# Mutational analysis of a minibinder against a bacterial FeS cluster biogenesis protein

The starting design was a 74-residue minibinder that lay with two helices against a bacterial FeS cluster biogenesis domain-containing protein. All structures and binding outcomes came from predicted interfaces, and none was measured.

Target: MIQVTPAATREVFRLKSKQKSANALFRVRVQPGGCCGLYYQMTFDQALQPDDVVYKCGEIQVVIDTQSLSQLEGLTLDYSEDLMGGGFRFNNPNAAQTCGCSHSFVARV

Starting design: HHHKLSKKEKYKLLLKIFKFIQKYLKRRLKQVKKDIKKLGPKHIALNTEKRNLKRRHRESKIMYRITKILLAKQ

Helix 1 met target M84 through I21, Y24 and L25, and target Y39 through L39. H43, in the connecting loop, hydrogen-bonded to the target backbone. Helix 2 laid I44, A45 and T48 against largely hydrophobic strands, and paired R51, R55 and R56 with target glutamates.

Each mutant was built on and compared with the best design so far, called the template. Residues belong to the binder unless marked as the target's.

## I21A/L39Q

Both mutations lay in helix 1, where I21 rested against target M84 and L39 against target Y39. The mutant was predicted to have lower affinity, and its position on the target was uncertain. Reduced hydrophobic contact may have mattered in this background.

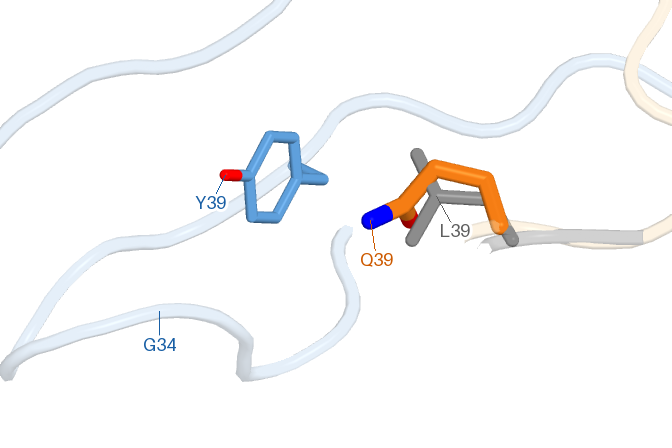
L39Q near target G34 and Y39, with the old side chain gray, the new one orange and target residues blue. Dashes in these pictures mark polar contacts in a single prediction; some don't hold up in repeat predictions, and the text doesn't count them.

## R28Y/L39F/L46D/L53K

L39 contacted target Y39, while R28 only grazed target C101, L46 target H103, and L53 target M84 and G85. Predicted binding dropped sharply. No reliable placement emerged, so contacts could not explain the loss.

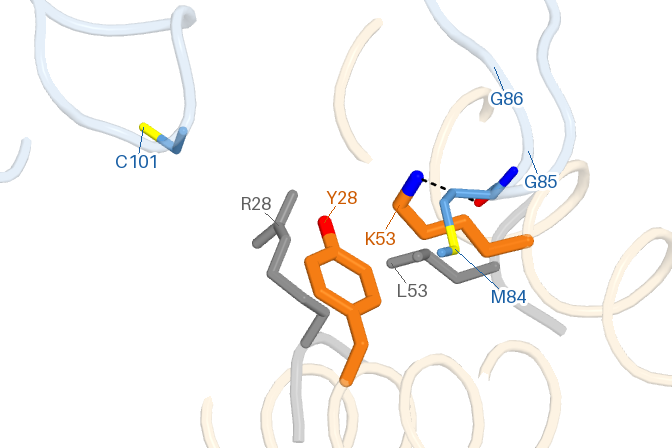
L53K and R28Y near target M84, G85, G86 and C101.

## I21A/L39Q/H43N/T48V

I21 and L39 contacted target M84 and Y39. H43 touched target Y39 and bonded to the backbone of target Y40, and T48 lay against target Y79 and F88. The predicted grip tightened greatly, and this mutant became the template.

A21 and Q39 kept their partners. N43 hydrogen-bonded to the backbone of both target Y40 and M42, and V48 additionally reached target L15. I44 gained a backbone hydrogen bond to target M42 and contact with target F26.

Since I21A/L39Q alone had been unfavorable, the gain required H43N, T48V or both. Asparagine's amide can both donate and accept hydrogen bonds, which probably suited the exposed strand backbone. Valine replaced threonine's hydroxyl with a methyl group, a plausible fit for a hydrophobic site.

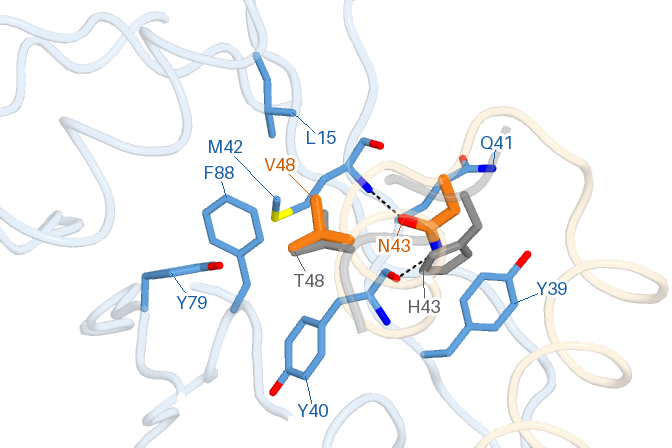
T48V and H43N with target L15, Y40, M42, Y79 and F88.

## A21V/L25S

A21 and L25 both leaned on target M84. The mutant was predicted to grip about as firmly as the template, which was retained. V21 touched target L83 as well as M84, whereas S25 had no persistent partner. Either the changes offset each other or this patch tolerated varied side chains.

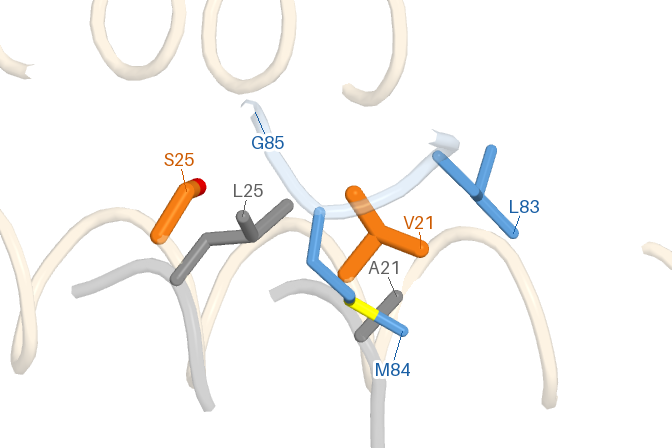
A21V and L25S beside target L83, M84 and G85.

## A21G/Y24M/N43R/R56M

A21 and Y24 contacted target M84, and N43 bonded to the target strand. R56 formed a salt bridge with target E81 and a hydrogen bond to the backbone of target D82. Predicted affinity fell steeply, and the binder could not be placed reliably. Losing two polar anchors was a plausible cause, although glycine can also destabilize a helix.

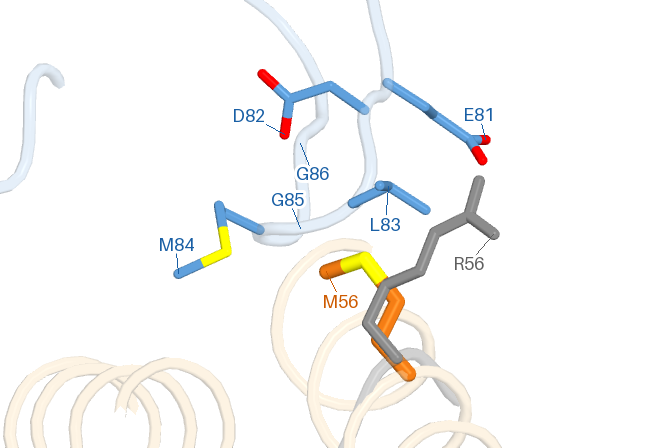
R56M, laid onto the template's pose, beside target residues E81 to G86.

## A21K/Q39K/E49Q/R56A

A21 and Q39 touched target M84 and Y39, while E49 and R56 formed salt bridges with target R89 and E81, respectively. Under these mutations, predicted binding was worse. K21 and K39 gained hydrogen bonds to target L83 and Q41, but both salt bridges disappeared, and A56 touched only target M84. The new bonds apparently did not make up for the lost pairings.

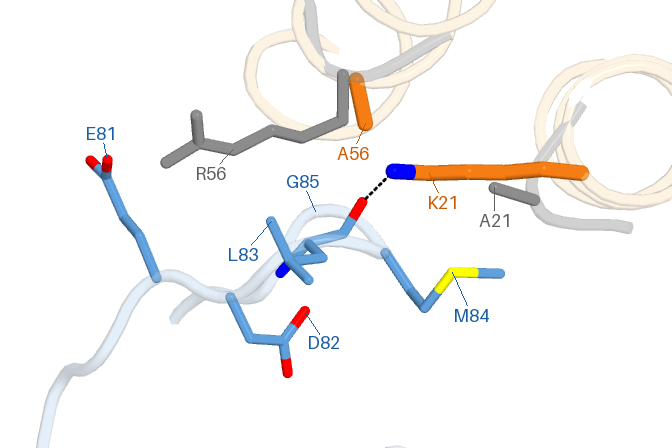
R56A and A21K along target residues E81 to G85.

## N43Y/R56Q

N43 held the backbone of target Y40 and M42, and R56 paired with target E81. The mutant was predicted to have much lower affinity. The tyrosine lay against target Y39 and Q41 without the backbone bonds. Q56 bonded to the backbone of target D82 and G85 but had no charge for a salt bridge. Either loss could have contributed.

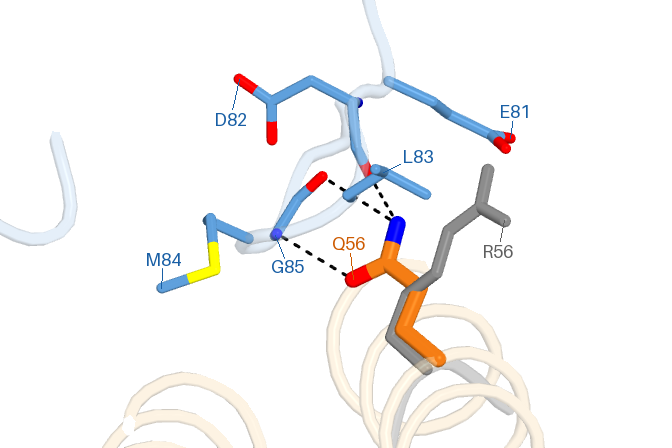
R56Q beside target E81, D82 and G85.

## N43S/V48T

N43 bonded to the target strand, and V48 sat among target L15, Y79 and F88. Predicted binding dropped markedly. S43 only brushed target M42, and T48 lost target L15. Serine was probably too short to replace asparagine, while threonine returned a hydroxyl to a hydrophobic site.

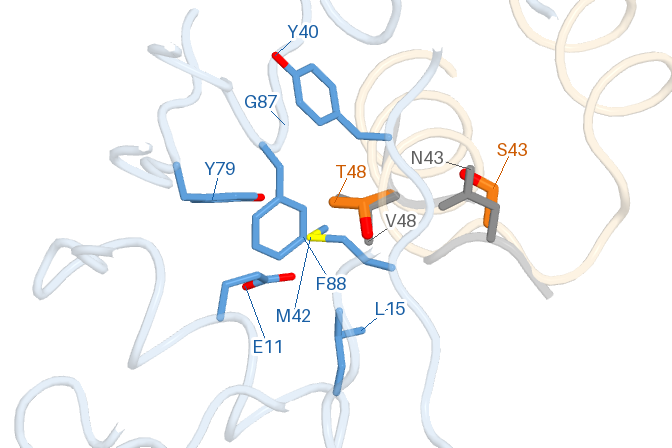
V48T and N43S with target L15, Y40, M42, Y79 and F88.

## N43V/I44D/E49H/R51Q

N43 bonded to the target strand, and I44 nestled against target F26, M42, T43 and F44. E49 paired with target R89, and R51 with target E11 and E81. The predicted grip loosened greatly, leaving no dependable model of the complex. Placing a carboxylate in a hydrophobic site while removing several polar anchors offered more than one explanation.

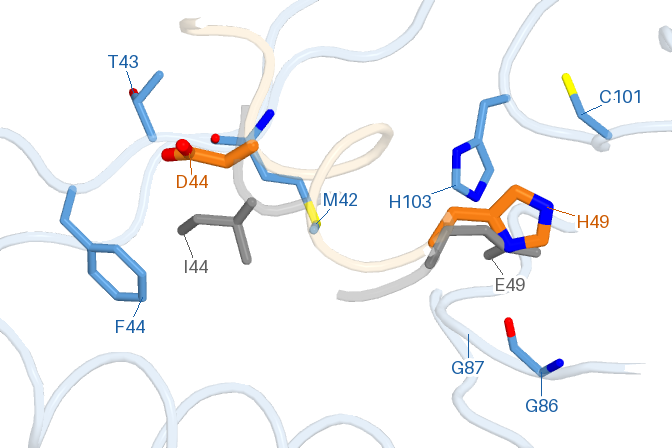
I44D and E49H near target M42, F44 and H103.

## Q39A/I44L/A45N/E49K

Q39 touched target Y39, I44 occupied the site beside target F26 and F44, A45 met target F90, and E49 paired with target R89. These mutations yielded a binder predicted to grip less firmly.

L44 kept isoleucine's partners, N45 bonded to the backbone of target M42, and K49 bonded to target C101 and S102. However, the salt bridge was gone, and F20 and A21 lost target M84. These losses may have outweighed the added hydrogen bonds.

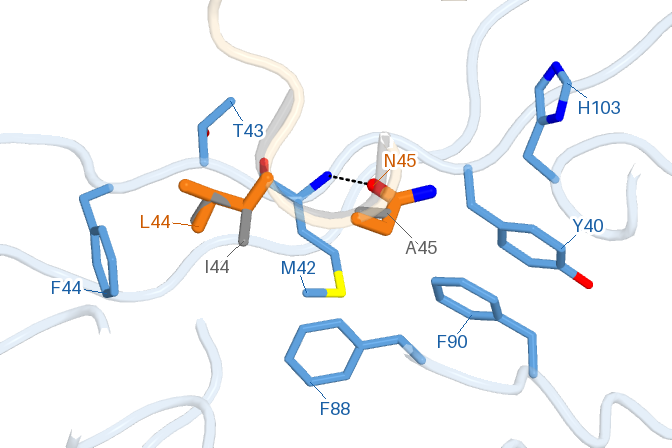
I44L and A45N with target M42, F44, F88 and F90.

## D35F/N52M

D35 had no lasting target contact, whereas N52 hydrogen-bonded to target Y79 and the backbone of target G86. Predicted affinity fell. F35 reached target C35 and C101, but M52 made neither hydrogen bond, and nearby R51 lost its bonds to target Y79 and E81. Methionine probably disrupted a polar network that the amide had supported.

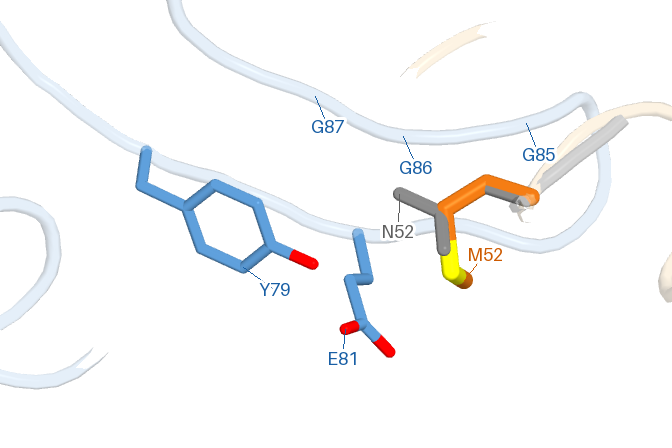
N52M with target Y79, E81 and G86.

## I44Q/L46F/E49D/L53F

I44 lay against target F26, M42, T43 and F44, and E49 paired with target R89. L46 and L53 skimmed target H103 and the target M84 loop, respectively. Under this combination, predicted binding was worse.

F46 and F53 made closer contact with target H103 and G85. Q44, however, lost target F26 and T43, and D49 traded the salt bridge for a hydrogen bond to target H103. Added contact at the rim apparently did not offset these losses.

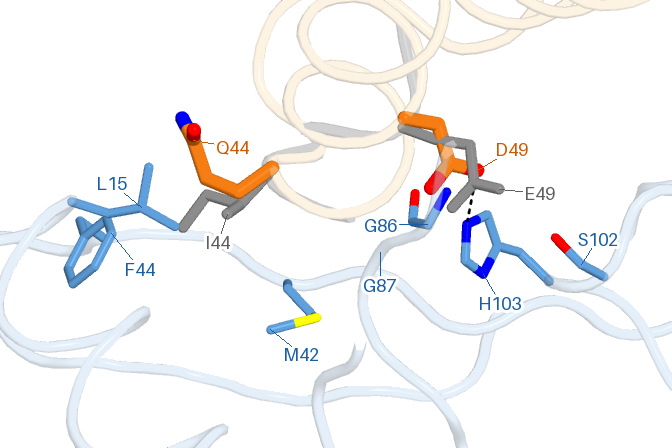
I44Q and E49D near target M42, F44 and H103.

## I44M/A45M

I44 sat beside target F26 and F44, and A45 touched target F90. The mutant was predicted to have reduced affinity. M44 reached target L15 but lost target F26 and T43, while M45 spread across target Y40, M42, F90 and H103. The salt bridge of E49 was also lost. Both side chains were hydrophobic, so shape or crowding was the likelier problem.

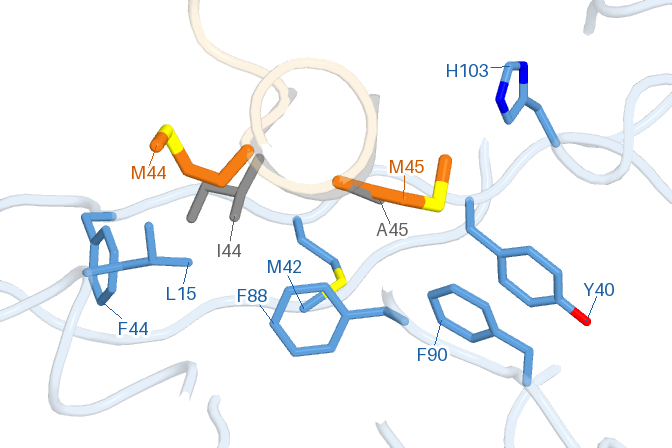
I44M and A45M with target L15, Y40, M42, F44, F90 and H103.

## Q39G/I44E

Q39 rested on target Y39, and I44 occupied its hydrophobic site. Predicted binding dropped. G39 scarcely reached the target, and E44 kept the backbone bond to target M42 but, like Q44, lost target F26 and T43. A charged side chain probably suited this site poorly, although glycine may have shared the blame.

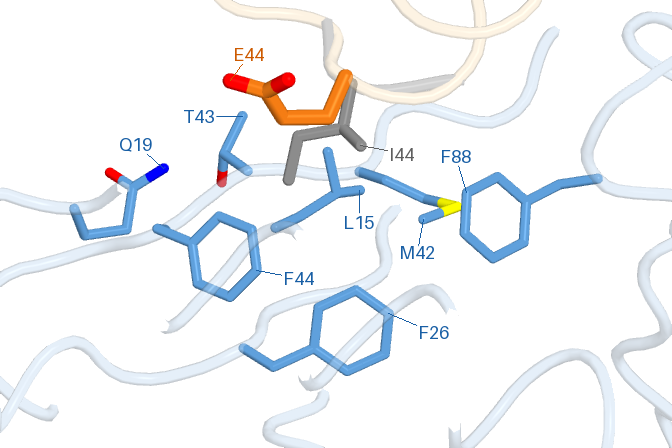
I44E with target F26, M42, T43 and F44.

## L25S/Q39Y/N52F/R56K

L25 and Q39 touched target M84 and Y39, N52 bonded to target Y79 and G86, and R56 paired with target E81. The predicted grip loosened.

S25 again lacked a stable partner, but the new tyrosine bonded to the backbone of target G34, and K56 preserved the salt bridge. F52 covered more of the target loop while forfeiting both hydrogen bonds. As with M52, this suggested that bulk could not replace the amide.

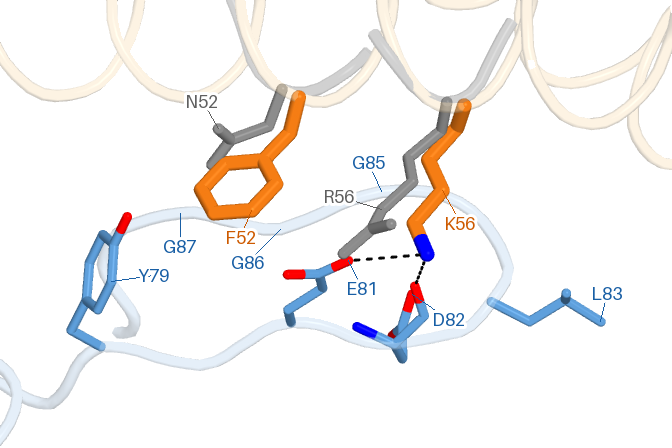
N52F and R56K with target Y79, E81, D82 and G86.

## N43F/L53V

N43 bonded to the backbone of target Y40 and M42, and L53 grazed target M84 and G85. The pair yielded a binder predicted to grip far less firmly.

V53 remained just as peripheral. F43 lay against target Y39 and Q41 without hydrogen bonds, I44 lost target F26 and its backbone bond to target M42, and A45 lost target F90. This suggested that N43 helped seat the start of helix 2.

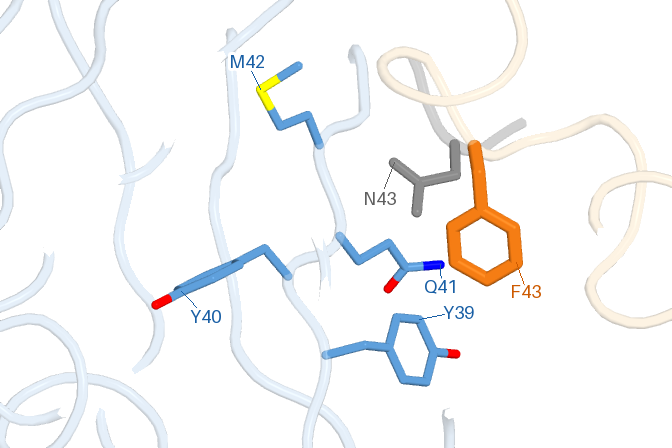
N43F beside target Y39, Y40, Q41 and M42.

## V48E/N52T

V48 contacted target L15, Y79 and F88, and N52 bonded to target Y79 and G86. Predicted affinity fell. E48 formed a salt bridge with target R14 but came close to the like charge of target E11. T52 kept only the bond to target G86, and neither residue retained its contact with target Y79. Charge repulsion and the loss of that tyrosine were plausible causes.

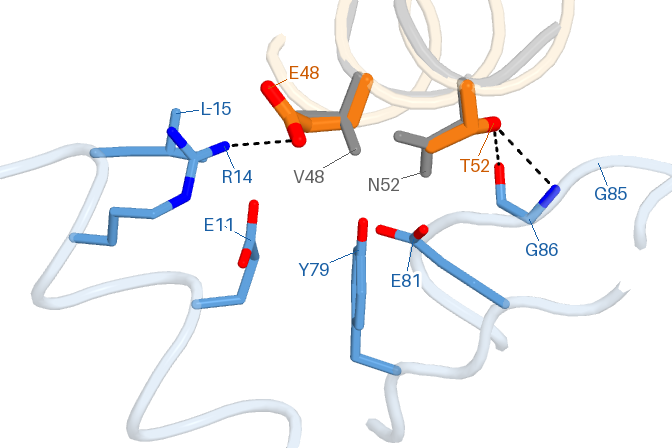
V48E and N52T with target E11, R14, L15, Y79 and G86.

## L25T/L29S

L25 touched target M84, while L29 had no regular target partner. Under L25T/L29S, predicted binding was better, and this mutant became the template.

T25 kept target M84, and S29 stayed clear of the target. A21 gained target L83, R28 settled against target C101, and E49 exchanged its salt bridge for a hydrogen bond to target H103, showing that this bridge was dispensable. Smaller side chains may have let helix 1 sit closer, but the contacts did not clearly explain the gain.

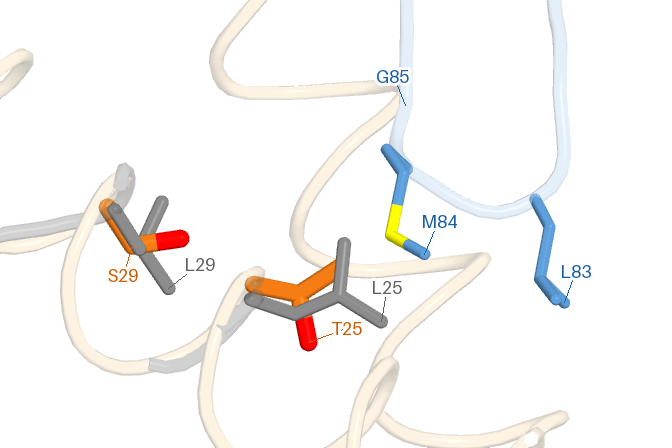
L25T and L29S near target L83, M84 and G85.

## A21R/N43E/V48I/R56Q

A21 touched target L83 and M84, N43 bonded to target Y40 and M42, V48 sat among target L15, Y79 and F88, and R56 paired with target E81. The mutant was predicted to have lower affinity.

R21 and I48 kept the same partners. E43 retained only the backbone bond to target M42, and Q56 only a contact with target L83. The missing polar interactions were the likeliest cause.

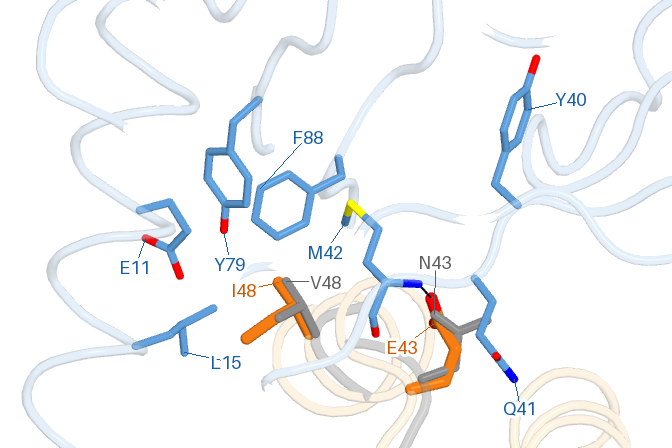
V48I and N43E with target L15, Y40, M42, Y79 and F88.

## Final design

The best design carried I21A/L25T/L29S/L39Q/H43N/T48V. It had a confidently modelled interface and was predicted to bind far better than the starting design.

Final sequence: HHHKLSKKEKYKLLLKIFKFAQKYTKRRSKQVKKDIKKQGPKNIALNVEKRNLKRRHRESKIMYRITKILLAKQ

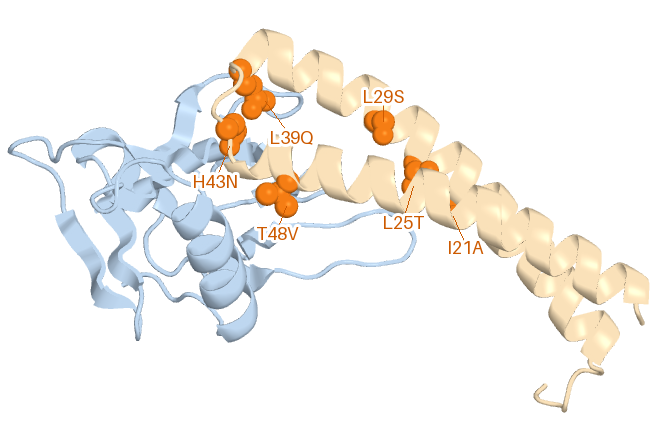
The final complex, with the target pale blue, the binder pale orange and side chains that differ from the start as orange spheres.

## What the target wants from a binder

Because mutations were always combined, preferences at single positions remained inferences. The predictions favored asparagine at 43, bonded to the backbone of target Y40 and M42. Next to it, they favored compact hydrophobic residues: isoleucine at 44 against target F26 and F44, alanine at 45 against target F90, and valine at 48 among target L15, Y79 and F88.

Further along helix 2, the favored chemistry was polar. N52 bonded to target Y79 and G86, while R51, R55 and R56 supplied positive charge to target E81, with R51 also reaching target E11. On helix 1, small residues at 21 and 25 sufficed beside F20 and Y24 around target M84.

The predictions argued against replacing N43, placing polar or acidic residues at 44 or 48, enlarging 45, putting hydrophobic bulk at 52, or removing the charge at 56. Extra contacts generally did not compensate for losing these hydrogen bonds or the hydrophobic fit.